A nanobody against an archaeal elongation factor-like protein

A protein face built largely of beta strands presents a mixed chemical problem, with nonpolar side chains, exposed backbone and charged loops lying close together. A binder must cover the greasy parts without leaving polar groups stranded. Such a site was the target here, on a translation elongation factor-like protein from unclassified Candidatus Micrarchaeota. All structures were computed, and the effect of each change was inferred from those predictions rather than measured.

Target sequence: MEKTEVGKVFNYFAKIGVAAINLTGDLKAGNRIYVESSEPFEQTVESMQIEHETVREAKAGDGIGMKMAKPCHKGNRIYKIVE

Starting nanobody: EVQLQASGGGLVQAGGSLRLSCAASGRGAGGPESAWFRQAPGKEREFVTAISWIGGSTSYTDSVKGRFTISRDNAKNTVYLEMNSLKPEDTAVYYCATTRGFIDNPAEWERDATYWGQGTQVTVSS

Predicted starting complex, target first:
Amino acid sequence: MEKTEVGKVFNYFAKIGVAAINLTGDLKAGNRIYVESSEPFEQTVESMQIEHETVREAKAGDGIGMKMAKPCHKGNRIYKIVE
Amino acid sequence: EVQLQASGGGLVQAGGSLRLSCAASGRGAGGPESAWFRQAPGKEREFVTAISWIGGSTSYTDSVKGRFTISRDNAKNTVYLEMNSLKPEDTAVYYCATTRGFIDNPAEWERDATYWGQGTQVTVSS
Repeated sequence: MEKTEVGKVFNYFAKIGVAAINLTGDLKAGNRIYVESSEPFEQTVESMQIEHETVREAKAGDGIGMKMAKPCHKGNRIYKIVE
Repeated sequence: EVQLQASGGGLVQAGGSLRLSCAASGRGAGGPESAWFRQAPGKEREFVTAISWIGGSTSYTDSVKGRFTISRDNAKNTVYLEMNSLKPEDTAVYYCATTRGFIDNPAEWERDATYWGQGTQVTVSS
């Protein structure tokens, strides 16, 4: 399985299950990601938010909100799964 | 490209109030982090306050705590600075700034802010 780091968790809001993520690579709805948390997990990018607006794609340098399948923490790395 | 238009400055007597506005336009307007800076004559530009869109967190430099309030209107893509109990020391050009990413602390704003507004003059007479 090939993966490329595309972001890092800036904060996680447990009450709503949303991570604030600083992207270092591009993401699109439908991409698979691997979250390097204390209990690592994979998920599909269902939607992303920029300033409360849902977007289908985001680019390196963007700060995004994303609903996470499991908890994560500040500093956790986010990888895009290739292939 | 994001463009920021700061307005609402003016001349006010000490103890008075002003409300500054920073309207954002363009792709990605407003960003996840927005801030106000100010620059008094002969001084370096300094951080005043910031607001994050996720979580709603705010931060303030010590000299304005309890007097200034930052807020955002998502429908208008506009950030506000409500200034109360103004002092002559608050006299400065006030600049708004925004980023595309999240920023941990005020020191990184000067380096990492993506967009800056033109500024609006606030003058507080004694």

Residues are numbered sequentially along each chain, not by an antibody scheme. At the outset, the binder's Ile54 in CDR2 lay against the target's Phe13 and Ala20. In CDR3, Phe102 covered the target's Phe10, Ala20, Ile21, Asn22 and Gly63, while Arg100 and Asp104 formed salt bridges with the target's Asp62 and Lys74. The CDR1 backbone and framework residues Arg72 and Asn74 met the target's Glu51 and His52. Each round altered the working design, the best binder so far.

The first round tried Ile54Met and Gly101Asp, and the predicted result was a loss of binding. The variant could not be docked reliably. Methionine may have fitted the target's Phe13 and Ala20 less well than branched isoleucine, or the new CDR3 aspartate may have been repelled by the target's Asp62. The starting design was retained.

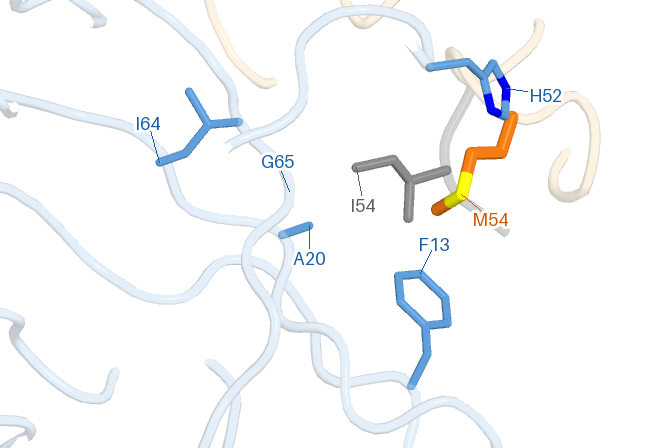
Ile54Met, laid onto the earlier pose near Phe13 and Ala20, with the old side chain gray, the new one orange and target residues blue. Throughout, dashed lines are the polar contacts of just the one model drawn; the text follows the consensus of the predictions, so the two can differ.

With Gly30Tyr, Gly31Arg and Ile103Leu, the modelled binder held the target about as firmly as before. In CDR1, Tyr30 traded a backbone hydrogen bond to the target's Glu51 for packing against Ile50 and Glu51, and Arg31 merely kept glycine's backbone bond to Glu51. Leu103, like isoleucine, only grazed the target's Phe10. None was kept.

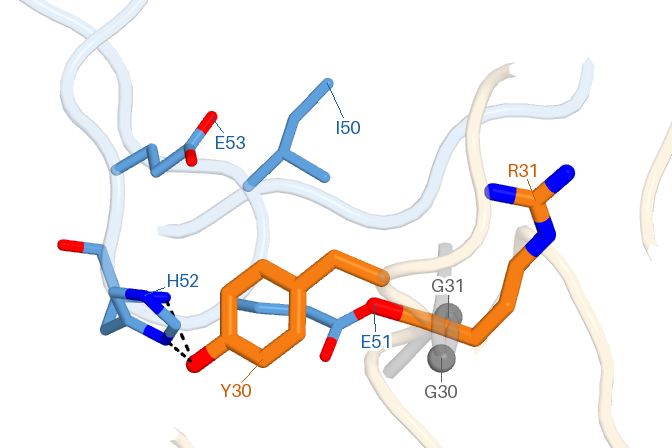
Gly30Tyr and Gly31Arg beside the target's Ile50, Glu51 and His52.

For Trp53Tyr, Asp104Glu and Glu108Asp, the short version of the prediction was better binding. Tryptophan in CDR2 had hardly reached the target's Glu51, whereas tyrosine rested against it and hydrogen-bonded to its backbone. Glu104 preserved the salt bridge to the target's Lys74 but left Phe10, and position 108 made no lasting contact. All three were kept, their separate contributions unknown.

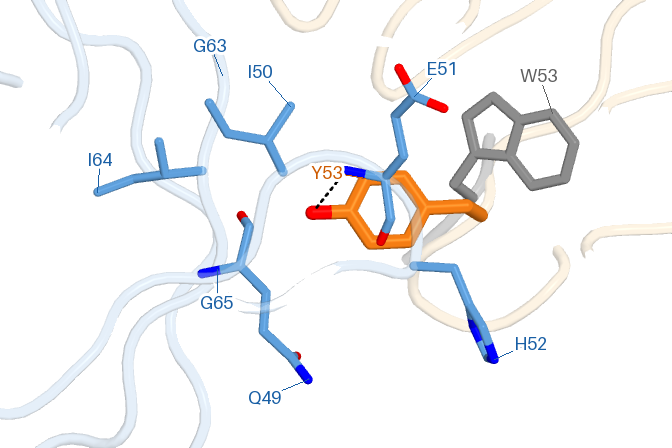
Trp53Tyr beside the target's Ile50, Glu51 and His52.

The computed binding call for Pro32Ser with Glu104Tyr was a large loss. No dependable pose emerged, and both were discarded. Tyrosine could not replace the charge pairing with the target's Lys74, and serine may have loosened CDR1 where proline had brushed the target's Gly63.

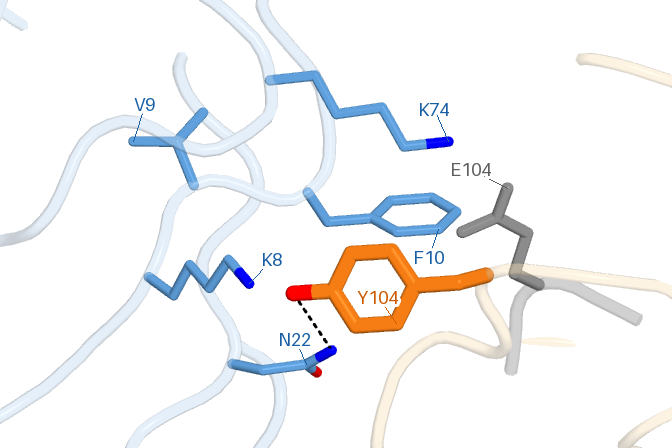
Glu104Tyr near the target's Phe10 and Lys74.

Next to the working design, the Ser52Ile variant was predicted to bind better. Serine had no steady partner, but isoleucine reached the target's Phe10 and Phe13, suggesting that these rings favored a nonpolar neighbor. The binder's Ile54, Ser57 and Glu104 also gained packing against Val18, Phe13 and Lys74, respectively. The change was carried forward.

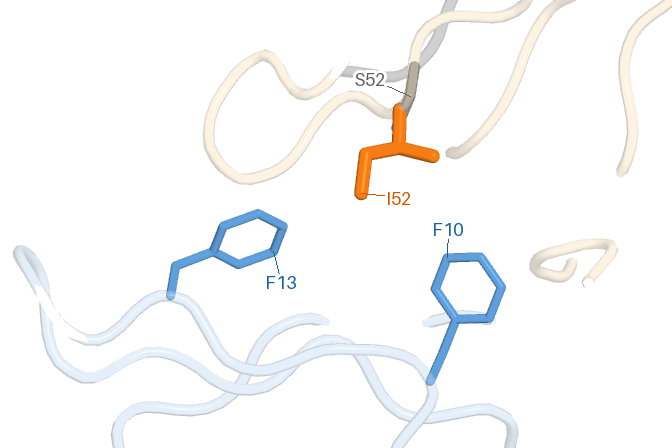
Ser52Ile with the target's Phe10 and Phe13.

Grafting Tyr53Arg and Phe102Trp onto the working design greatly loosened its predicted grip. The complex had no trustworthy arrangement, so neither was kept. The larger ring may have crowded phenylalanine's seat among the target's Phe10, Ala20 and Asn22, although arginine had also replaced a residue touching Glu51 and His52.

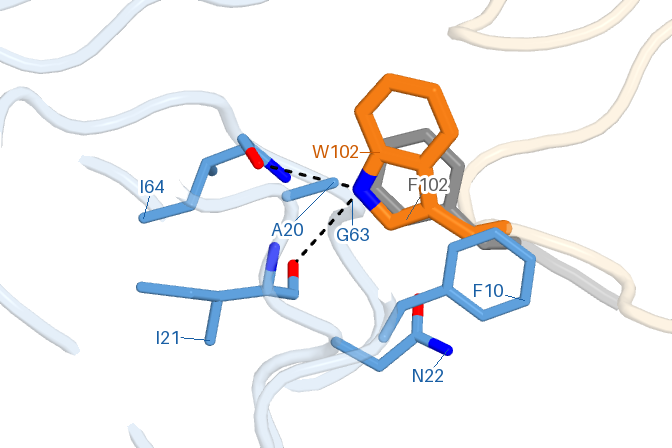
Phe102Trp among the target's Phe10, Ala20, Ile21 and Asn22.

When the binder took on Phe102Leu alone, the computed result was a large loss of binding. Leucine kept the backbone hydrogen bond to the target's Asn22 and most of the packing, but missed Ile21. The binder's Ile54 also left Val18, and a new backbone bond from Gly101 to the target's Gly61 did not compensate. Nonpolar character was apparently insufficient without the ring's size and shape, and phenylalanine stayed.

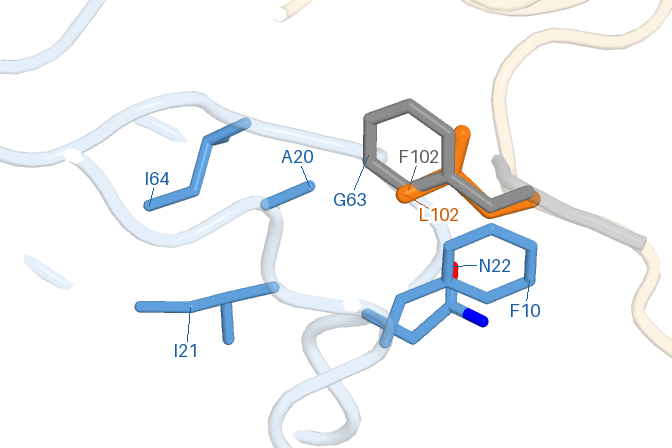
Phe102Leu among the target's Phe10, Ala20, Ile21 and Asn22.

With Gly31Asp and Ile54Thr, the binder was expected to hold the target far less firmly. Its placement became uncertain, and both were dropped. Aspartate would have brought a like charge near the target's Glu51, while threonine offered a smaller, more polar cover for Phe13, Val18 and Ala20. Either could have been responsible.

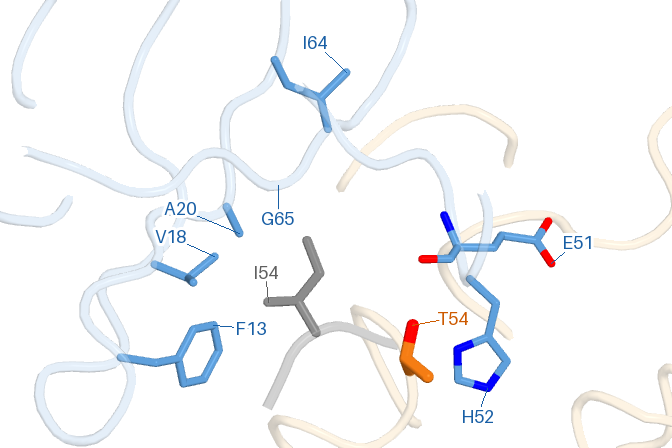
Ile54Thr, laid onto the earlier pose near the target's Phe13, Val18 and Ala20.

For Gly30Asn, Gly101Leu and Glu104Thr, the forecast in short was much worse binding. Asn30 gained hydrogen bonds to the target's Glu51, but Thr104 gave up the Lys74 salt bridge. Leu101 added bulk without firmer contact, and the binder's Arg100 lost a hydrogen bond to the target's Ala60 backbone. The CDR3 losses plausibly outweighed the CDR1 gain, and the set was rejected.

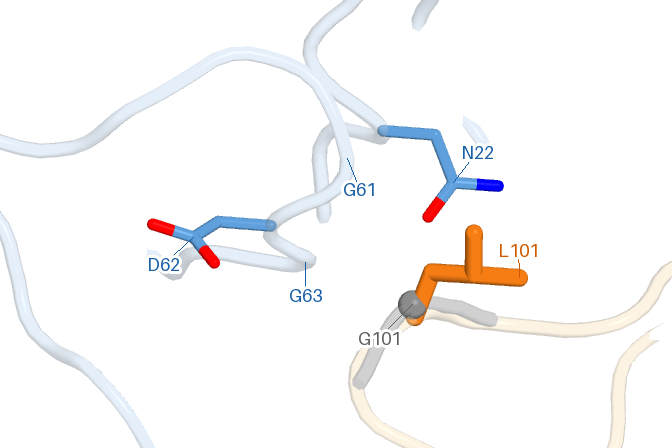
Gly101Leu near the target's Asn22, Gly61, Asp62 and Gly63.

The predicted binding call for Glu33Met with Gly55Ala was a gain. In CDR2, alanine's methyl group settled against the target's Phe13, which glycine had scarcely touched, although the binder's Ile52 lost Phe13 and Ile54 lost Val18. Position 33 in CDR1 had no steady contact either way. Both were kept, and an indirect benefit from methionine could not be excluded.

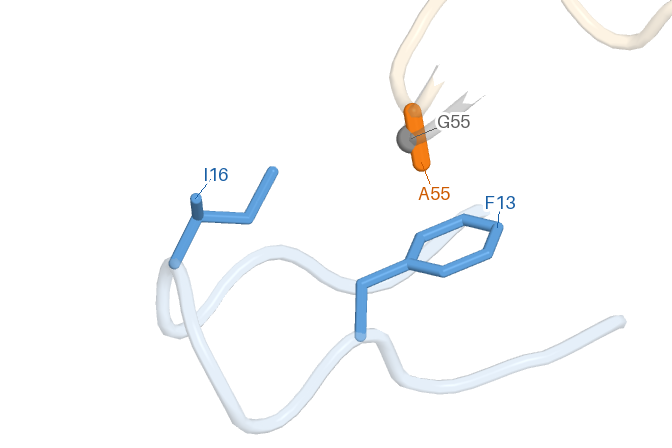
Gly55Ala with the target's Phe13 and Ile16.

Compared with the working design, the Arg100Leu variant bound about equally well in the prediction. Leucine lost the salt bridge to the target's Asp62, the hydrogen bond to Ala60 and the packing against Gly61, leaving only the backbone bond with Gly63. Arginine's side chain therefore seemed dispensable, perhaps because exposed ion pairs compete with water. With no gain, arginine remained.

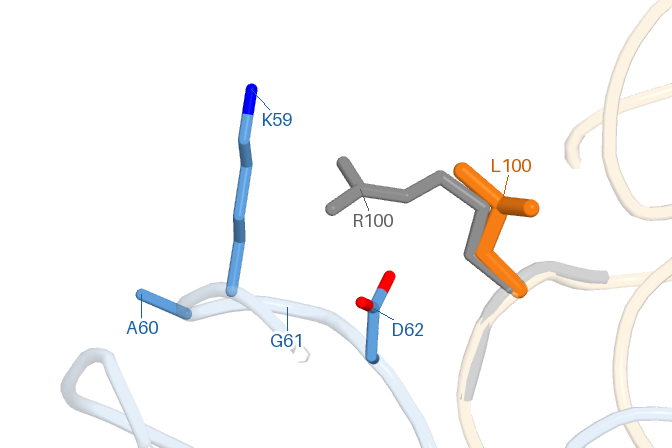
Arg100Leu beside the target's Ala60, Gly61 and Asp62.

Adding Tyr53Arg, Phe102Trp and Arg111Gly sharply weakened the modelled grip. Trp102 kept phenylalanine's partners and added hydrogen bonds to the target's Ile21 and Ile64 backbone, Arg53 still met Glu51 and His52, and position 111 had no steady contact. However, the binder's Gly31 and Arg72 lost Glu51, and Ile52 lost Phe10. Local gains had seemingly disturbed the wider fit, and none of the changes survived.

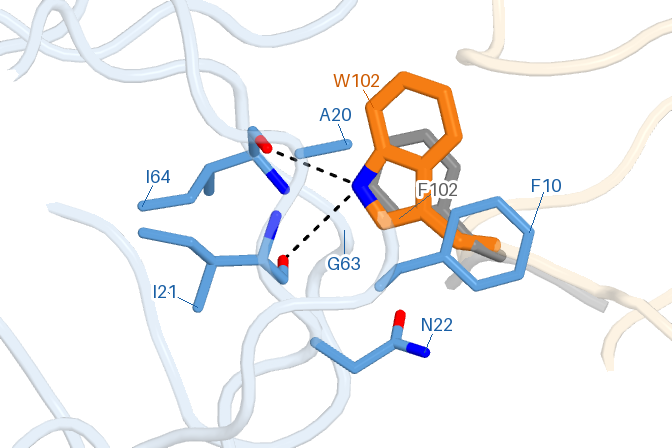
Phe102Trp with the target's Phe10, Ile21, Asn22 and Ile64.

Were the binder to take on Tyr53Met, the model indicated, binding would be essentially unchanged. Methionine still leaned on the target's Glu51 but let go of His52, while the binder's Ile52 regained Phe13. An aromatic ring appeared unnecessary here, though tyrosine was left in place.

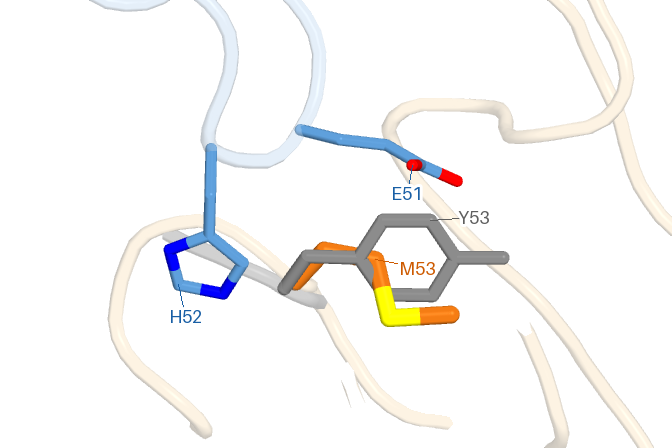
Tyr53Met beside the target's Glu51 and His52.

With Gly30Asn alone, the computed hold on the target was about as firm as before. Glycine's backbone hydrogen bond to the target's Glu51 disappeared, and asparagine only skimmed Ile50, Glu51 and Glu53. That bond evidently mattered little, and the change was not adopted.

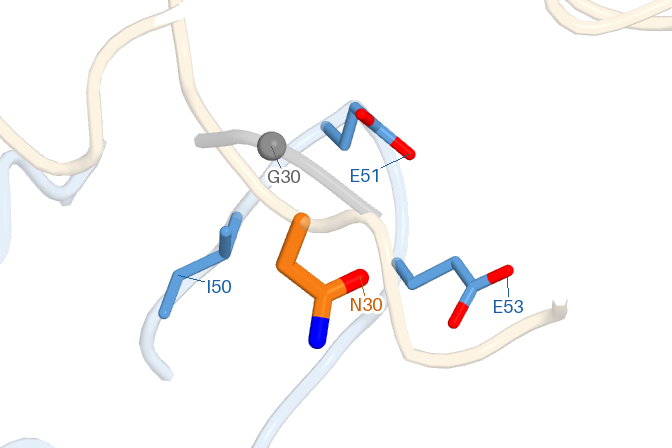
Gly30Asn near the target's Ile50, Glu51 and Glu53.

The short version for Gly31Arg alone was that binding likely improved. Arginine retained the backbone bond to the target's Glu51 and added packing and a salt bridge there. The binder's Ile52, Ile54 and Arg100 also gained contact with Phe13, Val18 and Asp62, respectively. The change was kept. It had formed no salt bridge in the second round, so its value probably depended on the surrounding residues.

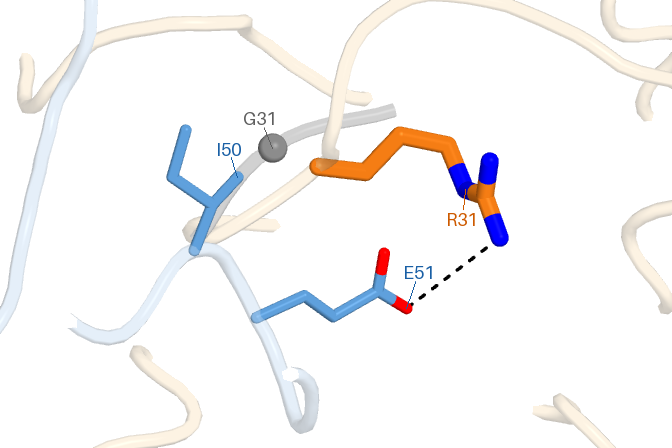
Gly31Arg with the target's Ile50 and Glu51.

The computed call for Tyr53Ile was no appreciable change in binding. Isoleucine kept contact with the target's Glu51 and added packing and a backbone hydrogen bond at His52, while the binder's Ile54 lost Val18. The position again seemed tolerant of a sizeable uncharged residue, and tyrosine stayed.

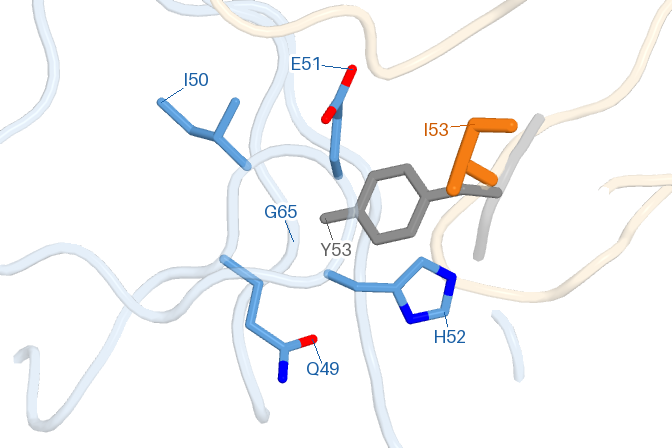
Tyr53Ile beside the target's Glu51 and His52.

Beside the working design, the variant with Pro32Leu and Ala55Leu was predicted to bind far worse. The leucines kept the original contacts with the target's Gly63 and Phe13, respectively, but the binder's Ile52 and Ile54 both lost Phe13, and Ile54 lost Val18. Leu55 may have pushed its neighbors away, or CDR1 may have needed proline's rigidity. Both were discarded.

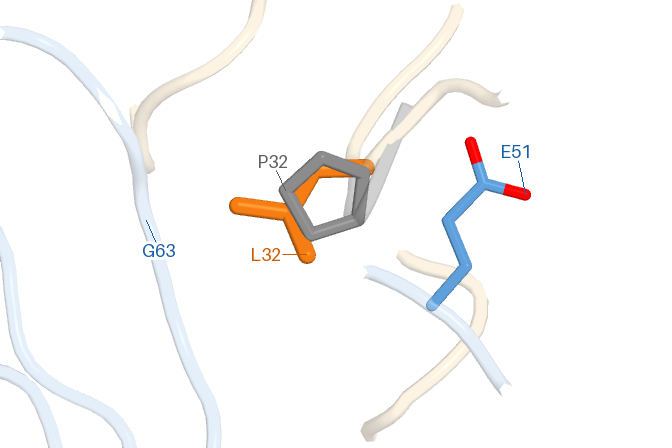
Pro32Leu near the target's Glu51 and Gly63.

Grafting on Ser57Thr, Gly101Val and Phe102Met greatly loosened the expected grip. Met102 missed the target's Ile64, and the binder's Thr57 and Ile52 drew back from Phe13. New contacts from Val101 and Arg100 to the target's Gly61 did not offset this. The result was consistent with a need for phenylalanine at 102, without isolating it, and the set was dropped.

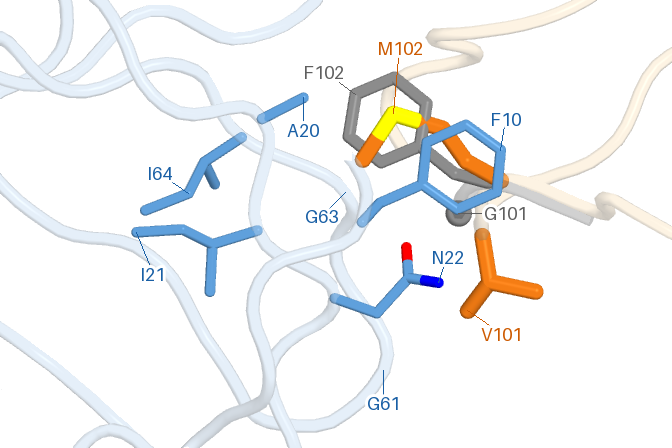
Phe102Met and Gly101Val near the target's Phe10, Gly61 and Ile64.

When the binder took on Gly30Ser and Ile103Gly, the predicted result was a large loss of binding. Ser30 gained contacts with the target's Ile50, Asp62 and Gly63, but the binder's Arg31 lost its backbone bond to Glu51, and Ile54 and Arg100 lost packing against Val18 and Asp62. Position 103 only brushed Phe10 either way, so any harm from glycine may have come through a floppier CDR3. Neither was kept.

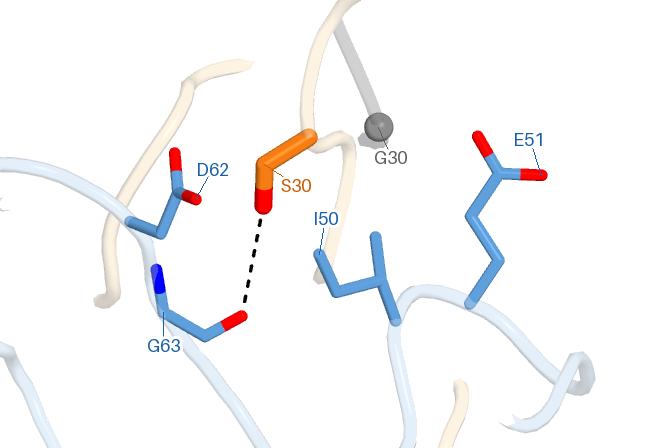
Gly30Ser among the target's Ile50, Glu51, Asp62 and Gly63.

The best design overall came from the fifteenth round and carried Gly31Arg, Glu33Met, Ser52Ile, Trp53Tyr, Gly55Ala, Asp104Glu and Glu108Asp. It was predicted to bind far better than the starting nanobody, with a confidently modelled interface.

Final nanobody: EVQLQASGGGLVQAGGSLRLSCAASGRGAGRPMSAWFRQAPGKEREFVTAIIYIAGSTSYTDSVKGRFTISRDNAKNTVYLEMNSLKPEDTAVYYCATTRGFIENPADWERDATYWGQGTQVTVSS

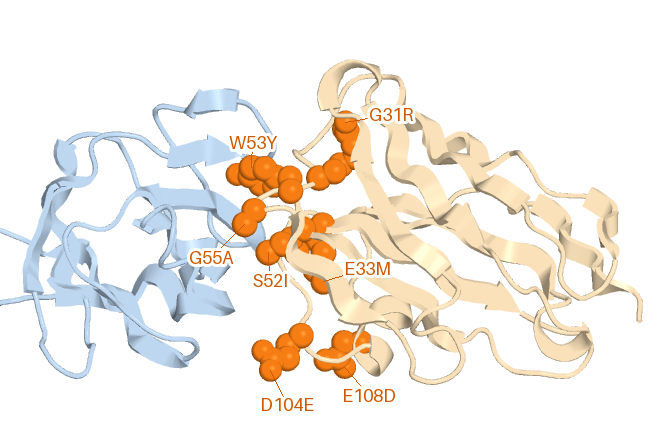
The final complex, with the target pale blue, the binder pale orange and side chains differing from the start as orange spheres.

The predictions favored a closely fitted nonpolar center with complementary charges at its edges. At binder position 102 they favored phenylalanine, spread across the target's strands from Phe10 to Ile64. Around the target's Phe13 they favored a CDR2 cluster of Ile52, Ile54 and the small Ala55 and Ser57. At the edges they favored Arg31 opposite the target's Glu51 and an acidic residue at 104 opposite Lys74. Position 53 accepted tyrosine, methionine or isoleucine, and position 100 tolerated leucine with its backbone bond intact.

The clearest change to avoid was leucine at 102. Variants that replaced Pro32, Ile54 or Gly101, removed the acid at 104, enlarged Ala55, or put glycine at 103 or tryptophan at 102 also fared poorly in the predictions, though always alongside other changes. Extra contacts at one residue were a poor guide unless the rest of the interface stayed seated.